Minibinder replacements against a MORN repeat variant

The target was a MORN repeat variant from Salipaludibacillus aurantiacus, possibly a single domain of the full protein.

Target sequence: MVKYNVVKIEYHDKNGKKIKFDCQDVELFDNTPEYTGYWSAERVTYKDFRLTEKNRSQFIFYTDQHIRLEGRGAVQSNGQNGYSIIGEGELVRK

Starting design, a helical minibinder of 94 residues: MLSLKKIKKKIKKLKKIRKVLLKILKKSEKELQKELKKIEKEAKKKGLSKKETEERKEKVENAFYDVDGPLKELLFAVFKAIDKLEKEAKKAEQ

Structure prediction before any mutation:
């Protein structure tokens, strides 16, 4: 399992508008290559996050190691203060 | 703190749980893909729009997510627990 510290996330909202925002304390866990497609981004906190539970988007994660990772994920609400993004396919380094 | 022997025993148990969860989720993914392919074939036969086709796919994806989402959350917790315990075991061996 590989862990990345995410500093920026990019996705498209329900209307197709590109949203890009800075992150703090977001962790991306990837189980490639042993368990390809099993990844999650956790503690995603953004006040104006326009996706809700089960909404899907193509997400681009920018890490503090200057790596970009892209994958399709579904949003899961963590209740009061955040979201998880649950991978639904391969997470690809770009 | 747990002894090295107890740490390794917990890792072994968690790896068994991981195996079961992966088997369930891989089988569910195959079933989902079969349902998505059925929708594509029906859409071509009936001349459905791309928008209608994607809406039907999303409903099926959401139905699978209602079970698979929680199972993936549990699997990710198991991945993290194994990773943490393996690091603890490595420290205890030093």
């Amino acid at each position: 399992m590989v862990k990345y510290n995410v500093v920026k996330i990019e996705y498209h909202d329900k209307n197709g508008k590109k949203i890009k925002f800075d992150c703090q304390d977001v962790e991306l866990f990837d189980n490639t290559p042993e368990y390809t497609g099993y990844w999650s981004a956790e503690r995603v906190t953004y006040k104006d996050f326009r996706l809700t539970e089960k909404n899907r988007s193509q997400f681009i994660f920018y890490t503090d190691q200057h790596i970009r990772l892209e994958g399709r994920g579904a949003v899961q609400s963590n209740g009061q203060n955040g979201y998880s993004i649950i991978g639904e396919g391969e997470l690809v380094r770009k | 703190m747990l002894s090295l022997k107890k740490i390794k025993k917990k890792i072994k148990k968690l790896k068994k749980i991981r195996k079961v969860l992966l088997k369930i989720l891989k089988k569910s993914e195959k079933e989902l893909q079969k349902e998505l392919k059925k929708i594509e074939k029906e859409a071509k036969k009936k001349g459905l729009s791309k928008k209608e086709t994607e809406e039907r796919k999303e409903k099926v994806e959401n139905a699978f997510y209602d079970v698979d989402g929680p199972l993936k959350e549990l699997l990710f917790a198991v991945f993290k627990a194994i990773d943490k315990l393996e690091k603890e075991a490595k420290k205890a061996e030093q």

The site spanned several strands and loops of the target. It included the aromatic Phe29, Tyr35 and Tyr38, the aliphatic Ala74, Val75 and Ile86, the basic Lys54, Arg56 and Arg72, and the acidic Glu42. The binder faced it with its first two helices.

All structures and binding changes were predicted computationally, and none was confirmed by measurement. Each mutant was made from the best design so far and compared with it.

Mutant 1. A77D replaced an alanine in the binder's second helix that had no steady contact with the target. In the model, it appeared to impair binding and was dropped. Asp77 made no steady contact either, so the interface offered no explanation, although aspartate is generally a poorer helix former than alanine.

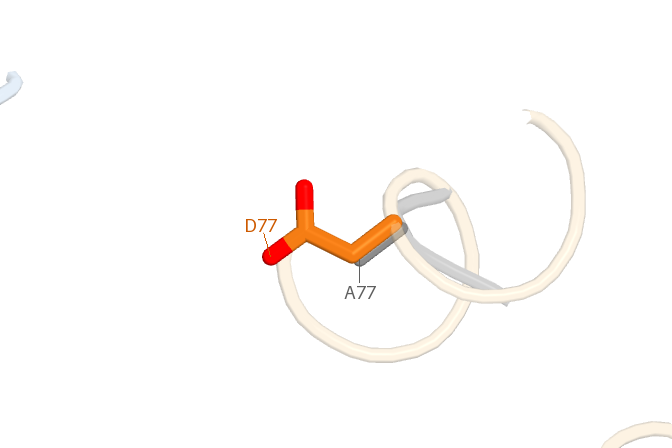
A77D with the old side chain in gray and the new in orange; target residues, blue in these close-ups, are too distant to be drawn here. In every panel, a dashed line is a polar contact in that particular model; the text follows the consensus of the predictions, so the two can differ.

Mutant 2. E73W and F79H changed the second helix, where Glu73 had hydrogen-bonded to target Gln76 and Phe79 had packed against target Asn31 and Tyr35. This variant was predicted to bind worse and was not kept. Trp73 only grazed target Gln76, while His79 hydrogen-bonded to target Asn31 and Tyr38. Binder Arg18 lost target Tyr35, and binder Leu25 moved from target Tyr38 to Tyr35. The rearrangement may have been costly, but neither replacement could be singled out.

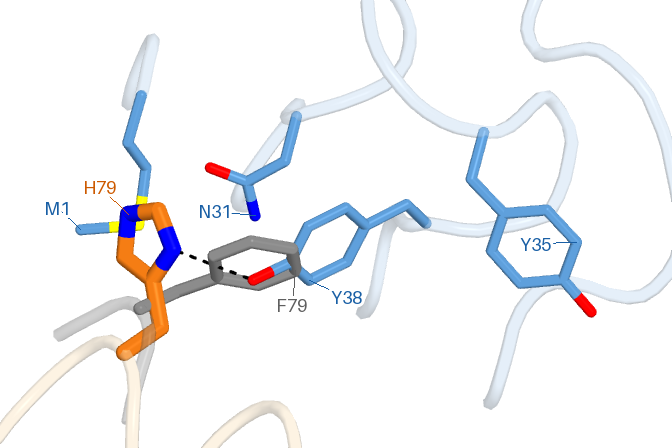
F79H with target Met1, Asn31, Tyr35 and Tyr38.

Mutant 3. K26Q changed a first-helix lysine that brushed target Tyr38, and F79N removed the ring lying against target Asn31 and Tyr35. The predicted verdict on binding was much worse, and both were dropped. The complex could not be modeled with confidence, so no new contacts could be read. Loss of the aromatic surface was a plausible cause, though it was not separated from K26Q.

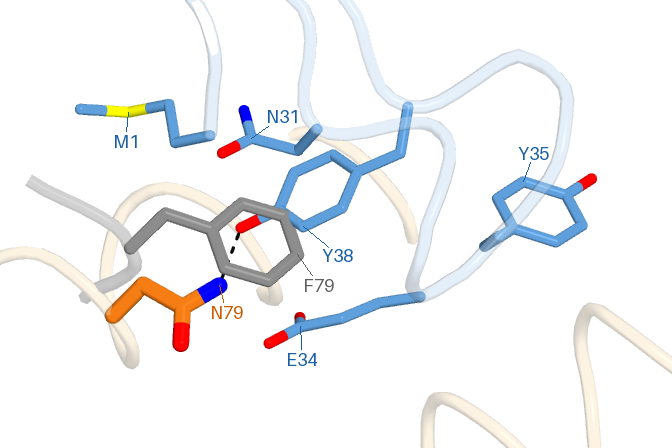
F79N with target Met1, Asn31, Glu34, Tyr35 and Tyr38.

Mutant 4. D83F replaced a second-helix aspartate that rested against target Met1. In predicted binding, the variant underperformed the best design so far and was set aside. Phe83 also touched only target Met1, so the larger hydrophobic group apparently found nothing more to cover.

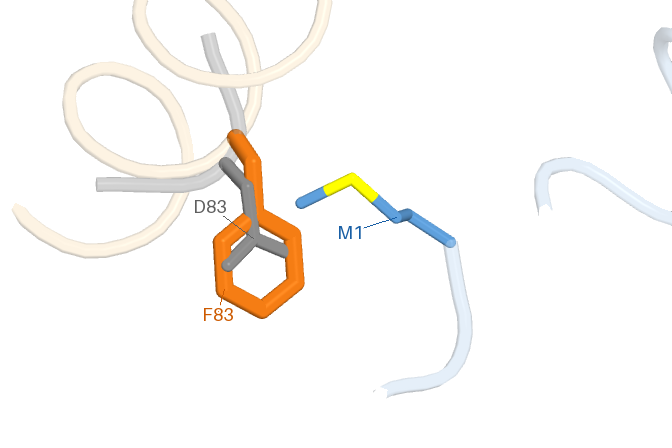
D83F with target Met1.

Mutant 5. L25F changed a first-helix leucine lying against target Tyr38, and E73Y changed the glutamate hydrogen-bonded to target Gln76. As modeled, the pair appeared to impair binding severely and was discarded. Phe25 still met target Tyr38, now joined by binder Phe79, while Tyr73 only skimmed target Gln76, Asn78 and Ser84. Either added bulk or the lost hydrogen bond could have been responsible.

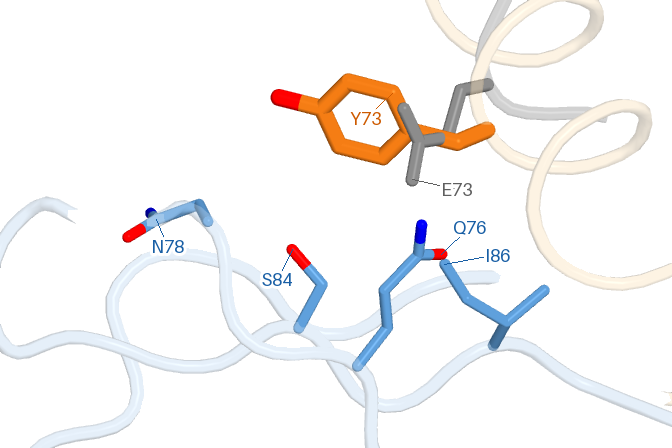
E73Y with target Gln76, Asn78, Ser84 and Ile86.

Mutant 6. F76Q replaced a second-helix phenylalanine that packed against target Tyr38, Trp39, Ser40 and Ile86. The variant was predicted to bind better, and it became the best design so far. Binder Gln76 instead lay against target Phe29 and hydrogen-bonded to target Asn31. A slimmer, flexible side chain seemed to suit this partly polar patch better than a rigid ring.

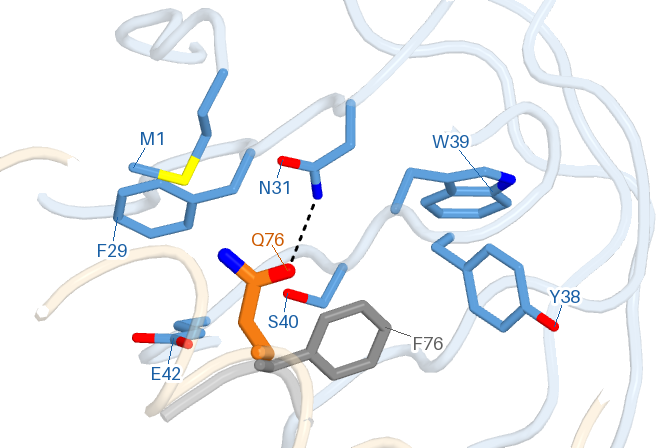
F76Q with target Phe29, Asn31, Tyr38, Trp39 and Ser40.

Mutant 7. N62D put a charge on a second-helix asparagine that had packed against target Lys54 and hydrogen-bonded to target Arg56. The computed verdict was a large loss of binding, and Asn62 stayed. Asp62 formed a salt bridge with target Arg56 but no longer packed against Lys54. The bridge may not have repaid the cost of stripping water from a carboxylate next to the binder's acidic Glu61 and Asp66.

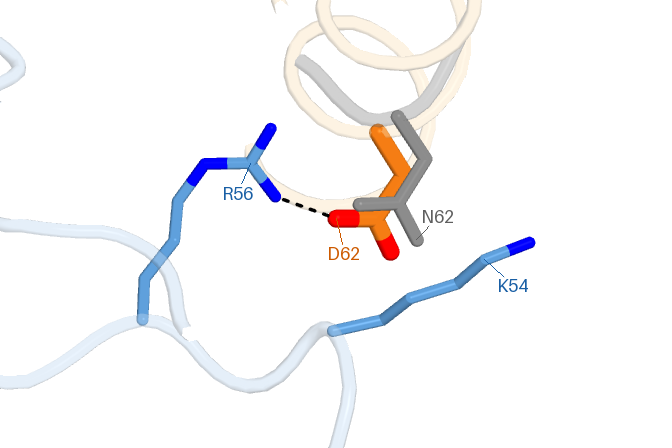
N62D with target Lys54 and Arg56.

Mutant 8. R18K and Y65F were made together. In the first helix, Arg18 had packed against and hydrogen-bonded to target Tyr35. In the second, Tyr65 had touched target Lys54 and Ala74 and hydrogen-bonded to the backbone of target Val75. The variant was predicted to outperform the best design so far, and both replacements were carried forward. Lys18 kept the arginine's contacts, while Phe65 packed against target Lys54, Ala74, Val75, Gln76 and Ile86. Losing the hydroxyl may have let the ring settle onto this largely nonpolar patch, though this mutant alone could not apportion credit.

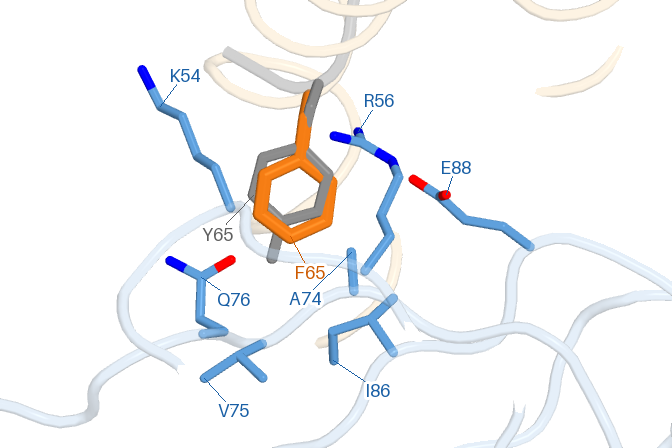
Y65F with target Lys54, Ala74, Val75, Gln76 and Ile86.

Mutant 9. K18E reversed the charge of the lysine bonded to target Tyr35, and L75A shortened a second-helix leucine lying against target Tyr38. The modeled pair appeared to impair binding and was not retained. Glu18 hardly reached target Tyr35, and Ala75 had no steady contact. The looser hold on either tyrosine could have explained the result.

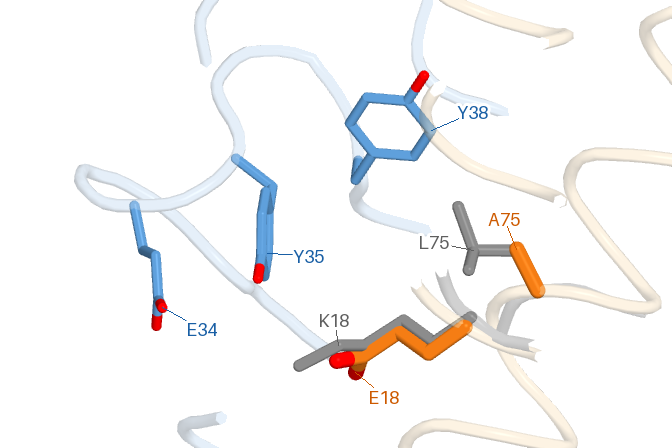
K18E and L75A with target Glu34, Tyr35 and Tyr38.

Mutant 10. K80R replaced a second-helix lysine that lay against target Met1 and Phe29 and formed a salt bridge with target Glu42. The variant was expected to bind worse, so Lys80 remained. Arg80 kept the packing but lost the bridge, suggesting that the position of the charge mattered as well as its sign.

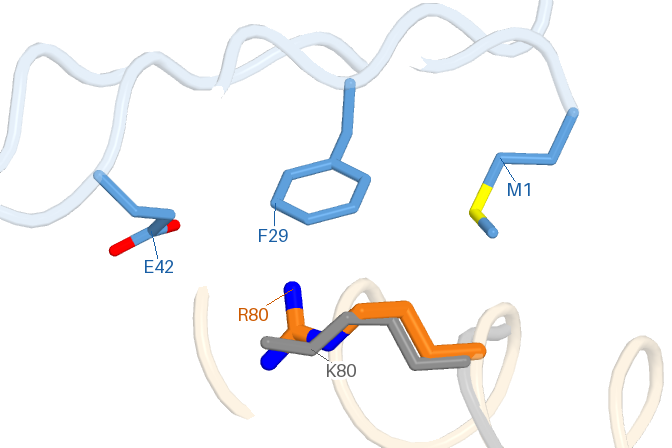
K80R with target Met1, Phe29 and Glu42.

Mutant 11. E61V removed a second-helix glutamate that had salt bridges with target Arg56 and Arg72 and a backbone hydrogen bond with Arg56. The predicted verdict was weaker binding, and the replacement was dropped. Val61 merely packed against target Arg56, and binder Phe65 and Asp66 both lost target Lys54. The acid probably helped hold this stretch of helix against the basic patch.

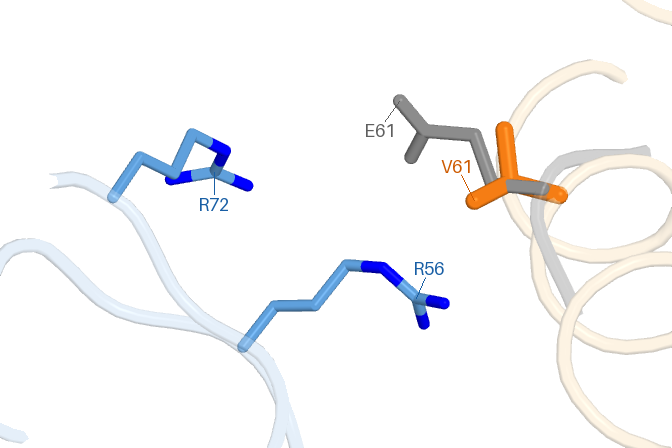
E61V with target Arg56 and Arg72.

Mutant 12. K18R restored the original arginine where lysine had packed against and hydrogen-bonded to target Tyr35. In predicted binding it outperformed the best design so far and took its place. The contacts were of the same kind, though a flat guanidinium group may lie better against a tyrosine ring. The design now differed from mutant 6 only by Y65F, which pointed to that replacement as the source of the gain in mutant 8.

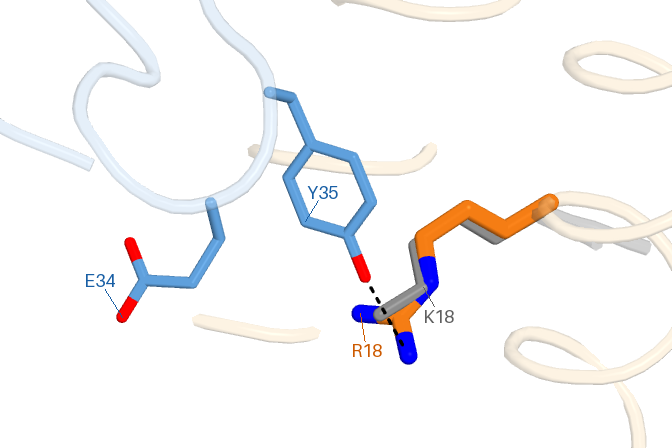
K18R with target Glu34 and Tyr35.

Mutant 13. E73M and Q76M changed binder Glu73, by then resting against target Gln76 and Ile86, and binder Gln76, which touched target Phe29 and Asn31. As modeled, they appeared to leave binding about the same and were not adopted. Met73 packed against target Ser84 and Ile86, and Met76 against target Phe29, Trp39 and Ser40. The new packing may have offset the lost hydrogen bond to target Asn31.

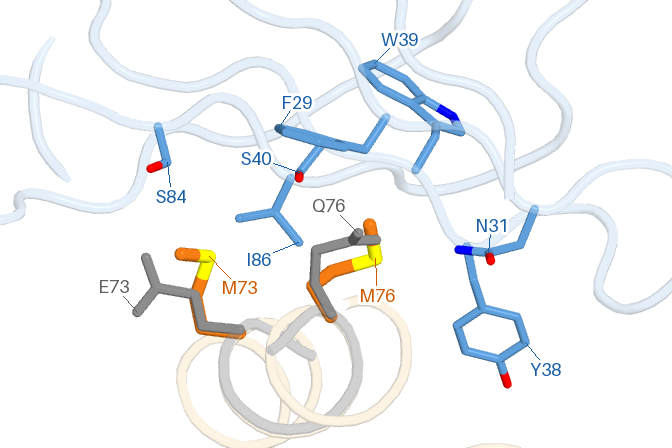
E73M and Q76M with target Phe29, Asn31, Trp39, Ser40, Ser84 and Ile86.

Mutant 14. L25F, this time alone, replaced the leucine against target Tyr38. The variant was predicted to bind far worse and was discarded. Phe25 still packed against that tyrosine, so the contacts did not explain the loss, although the ring may have been too bulky for the space. This replacement could by itself have accounted for the outcome of mutant 5.

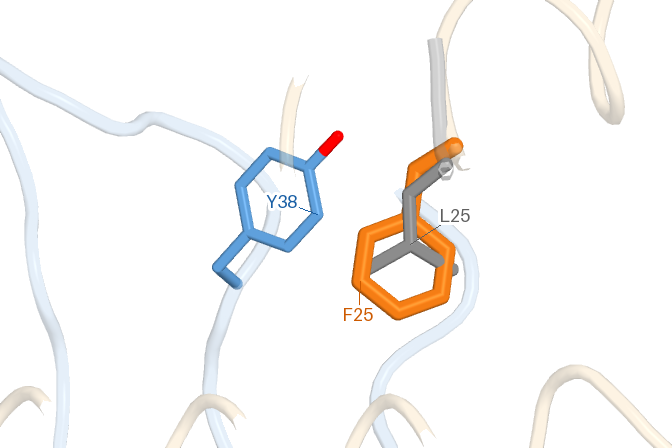
L25F with target Tyr38.

Mutant 15. Q76D replaced the binder glutamine that lay against target Phe29 and hydrogen-bonded to target Asn31. The computed verdict was much weaker binding, and the glutamine stayed. Asp76 gave up those contacts for a hydrogen bond to target Ser40 and sat close to target Glu42. Repulsion between the acids, along with the lost packing, was the likely cause.

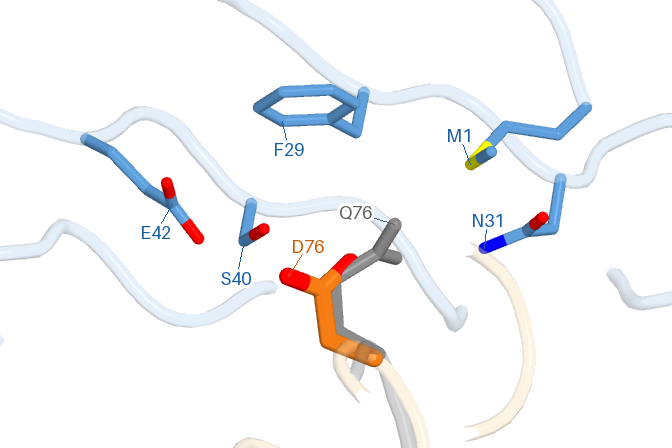
Q76D with target Phe29, Asn31, Ser40 and Glu42.

Mutant 16. Q76M alone replaced the same glutamine beside target Phe29 and Asn31. Predicted binding roughly paralleled that of the best design so far, which was retained. Met76 packed against target Phe29 and Trp39 without the hydrogen bond. Set beside the phenylalanine and aspartate results, this suggested that the position needed a flexible, uncharged side chain able to reach target Phe29.

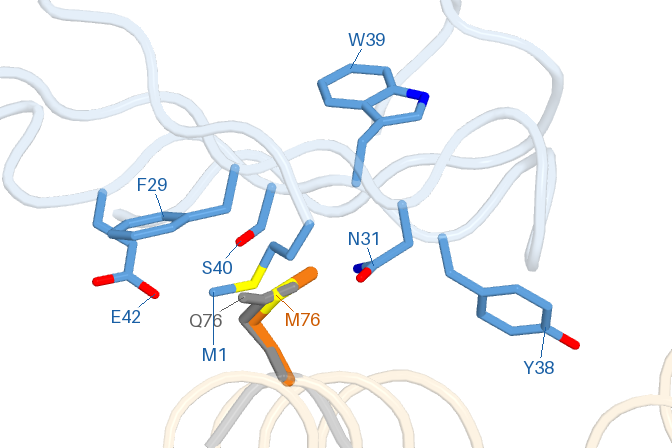
Q76M with target Phe29, Asn31, Trp39 and Ser40.

Mutant 17. E73M alone replaced the glutamate resting against target Gln76 and Ile86. In the model it appeared to leave binding essentially unaffected, and Glu73 was kept. Met73 touched the same residues, which suggested that the charge contributed little here.

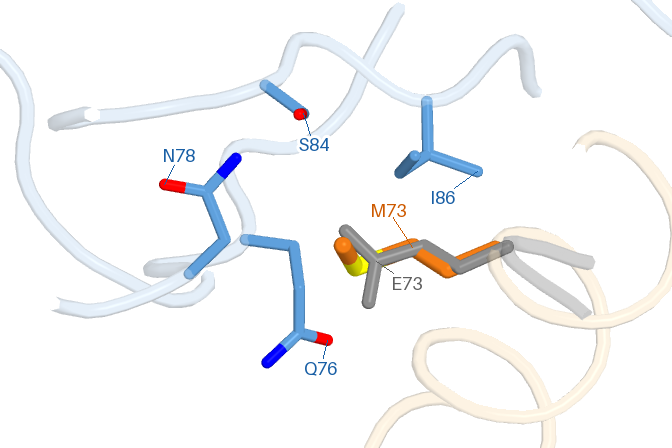
E73M with target Gln76, Asn78, Ser84 and Ile86.

Mutant 18. K72F and K80T replaced two second-helix lysines. Lys72 had packed against target Ile86 and hydrogen-bonded to the backbone of target Gly87, while Lys80 had touched target Met1 and Phe29 and paired with target Glu42. The variant was expected to bind far worse and was dropped. Phe72 packed against target Tyr38, Trp39 and Ile86, but Thr80 barely reached its neighbors, and binder Glu73 came close to target Glu42. Lost polar contacts and charge repulsion were plausible causes, with the share of each replacement unknown.

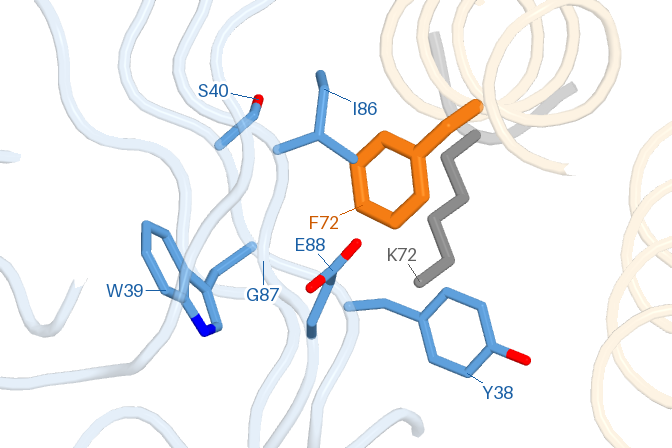
K72F with target Tyr38, Trp39, Ile86 and Gly87.

Mutant 19. L75D replaced the second-helix leucine lying against target Tyr38. The predicted verdict was a large drop in binding, and Leu75 stayed. Asp75 still touched that tyrosine and hydrogen-bonded to it, but binder Arg18 lost target Tyr35. Placing a charge in a hydrophobic contact probably cost more than the new bond returned.

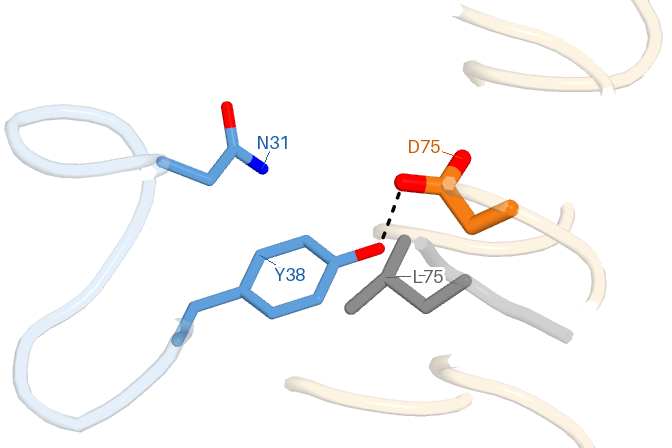
L75D with target Asn31 and Tyr38.

The best design overall was mutant 12, which differed from the start by Y65F and F76Q. It was predicted to bind far better than the starting design, with a confidently modeled interface.

Final sequence: MLSLKKIKKKIKKLKKIRKVLLKILKKSEKELQKELKKIEKEAKKKGLSKKETEERKEKVENAFFDVDGPLKELLQAVFKAIDKLEKEAKKAEQ

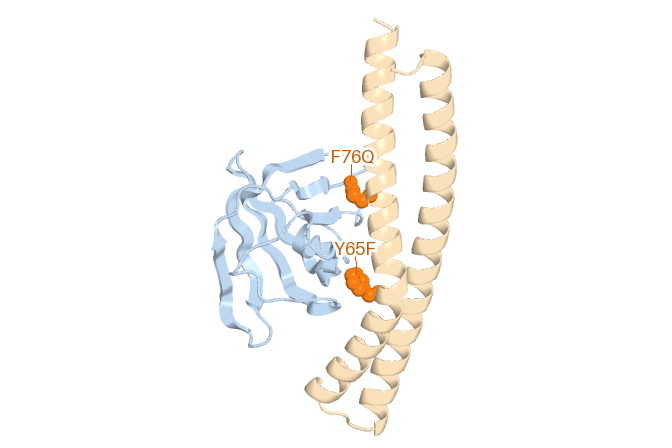
The final complex, with the target in pale blue, the binder in pale orange and the side chains that differ from the start as orange spheres.

The predictions favored a binder that covered target Tyr35 and Tyr38 with arginine at 18, leucines at 22, 25 and 75, and phenylalanine at 79, although 22 was never varied and 79 never alone. They favored phenylalanine at binder position 65, over target Ala74, Val75 and Ile86, and a flexible neutral residue, glutamine or methionine, at 76, against target Phe29. The target's basic patch was best met by binder Glu61 and a neutral Asn62, and target Glu42 by binder Lys80. Binder Lys72 held the backbone of target Gly87, while position 73 accepted glutamate or methionine. The predictions argued against aspartate at binder positions 62, 75, 76 and 77, phenylalanine at 25 and 83, and replacements that broke the salt bridges at 61 or 80.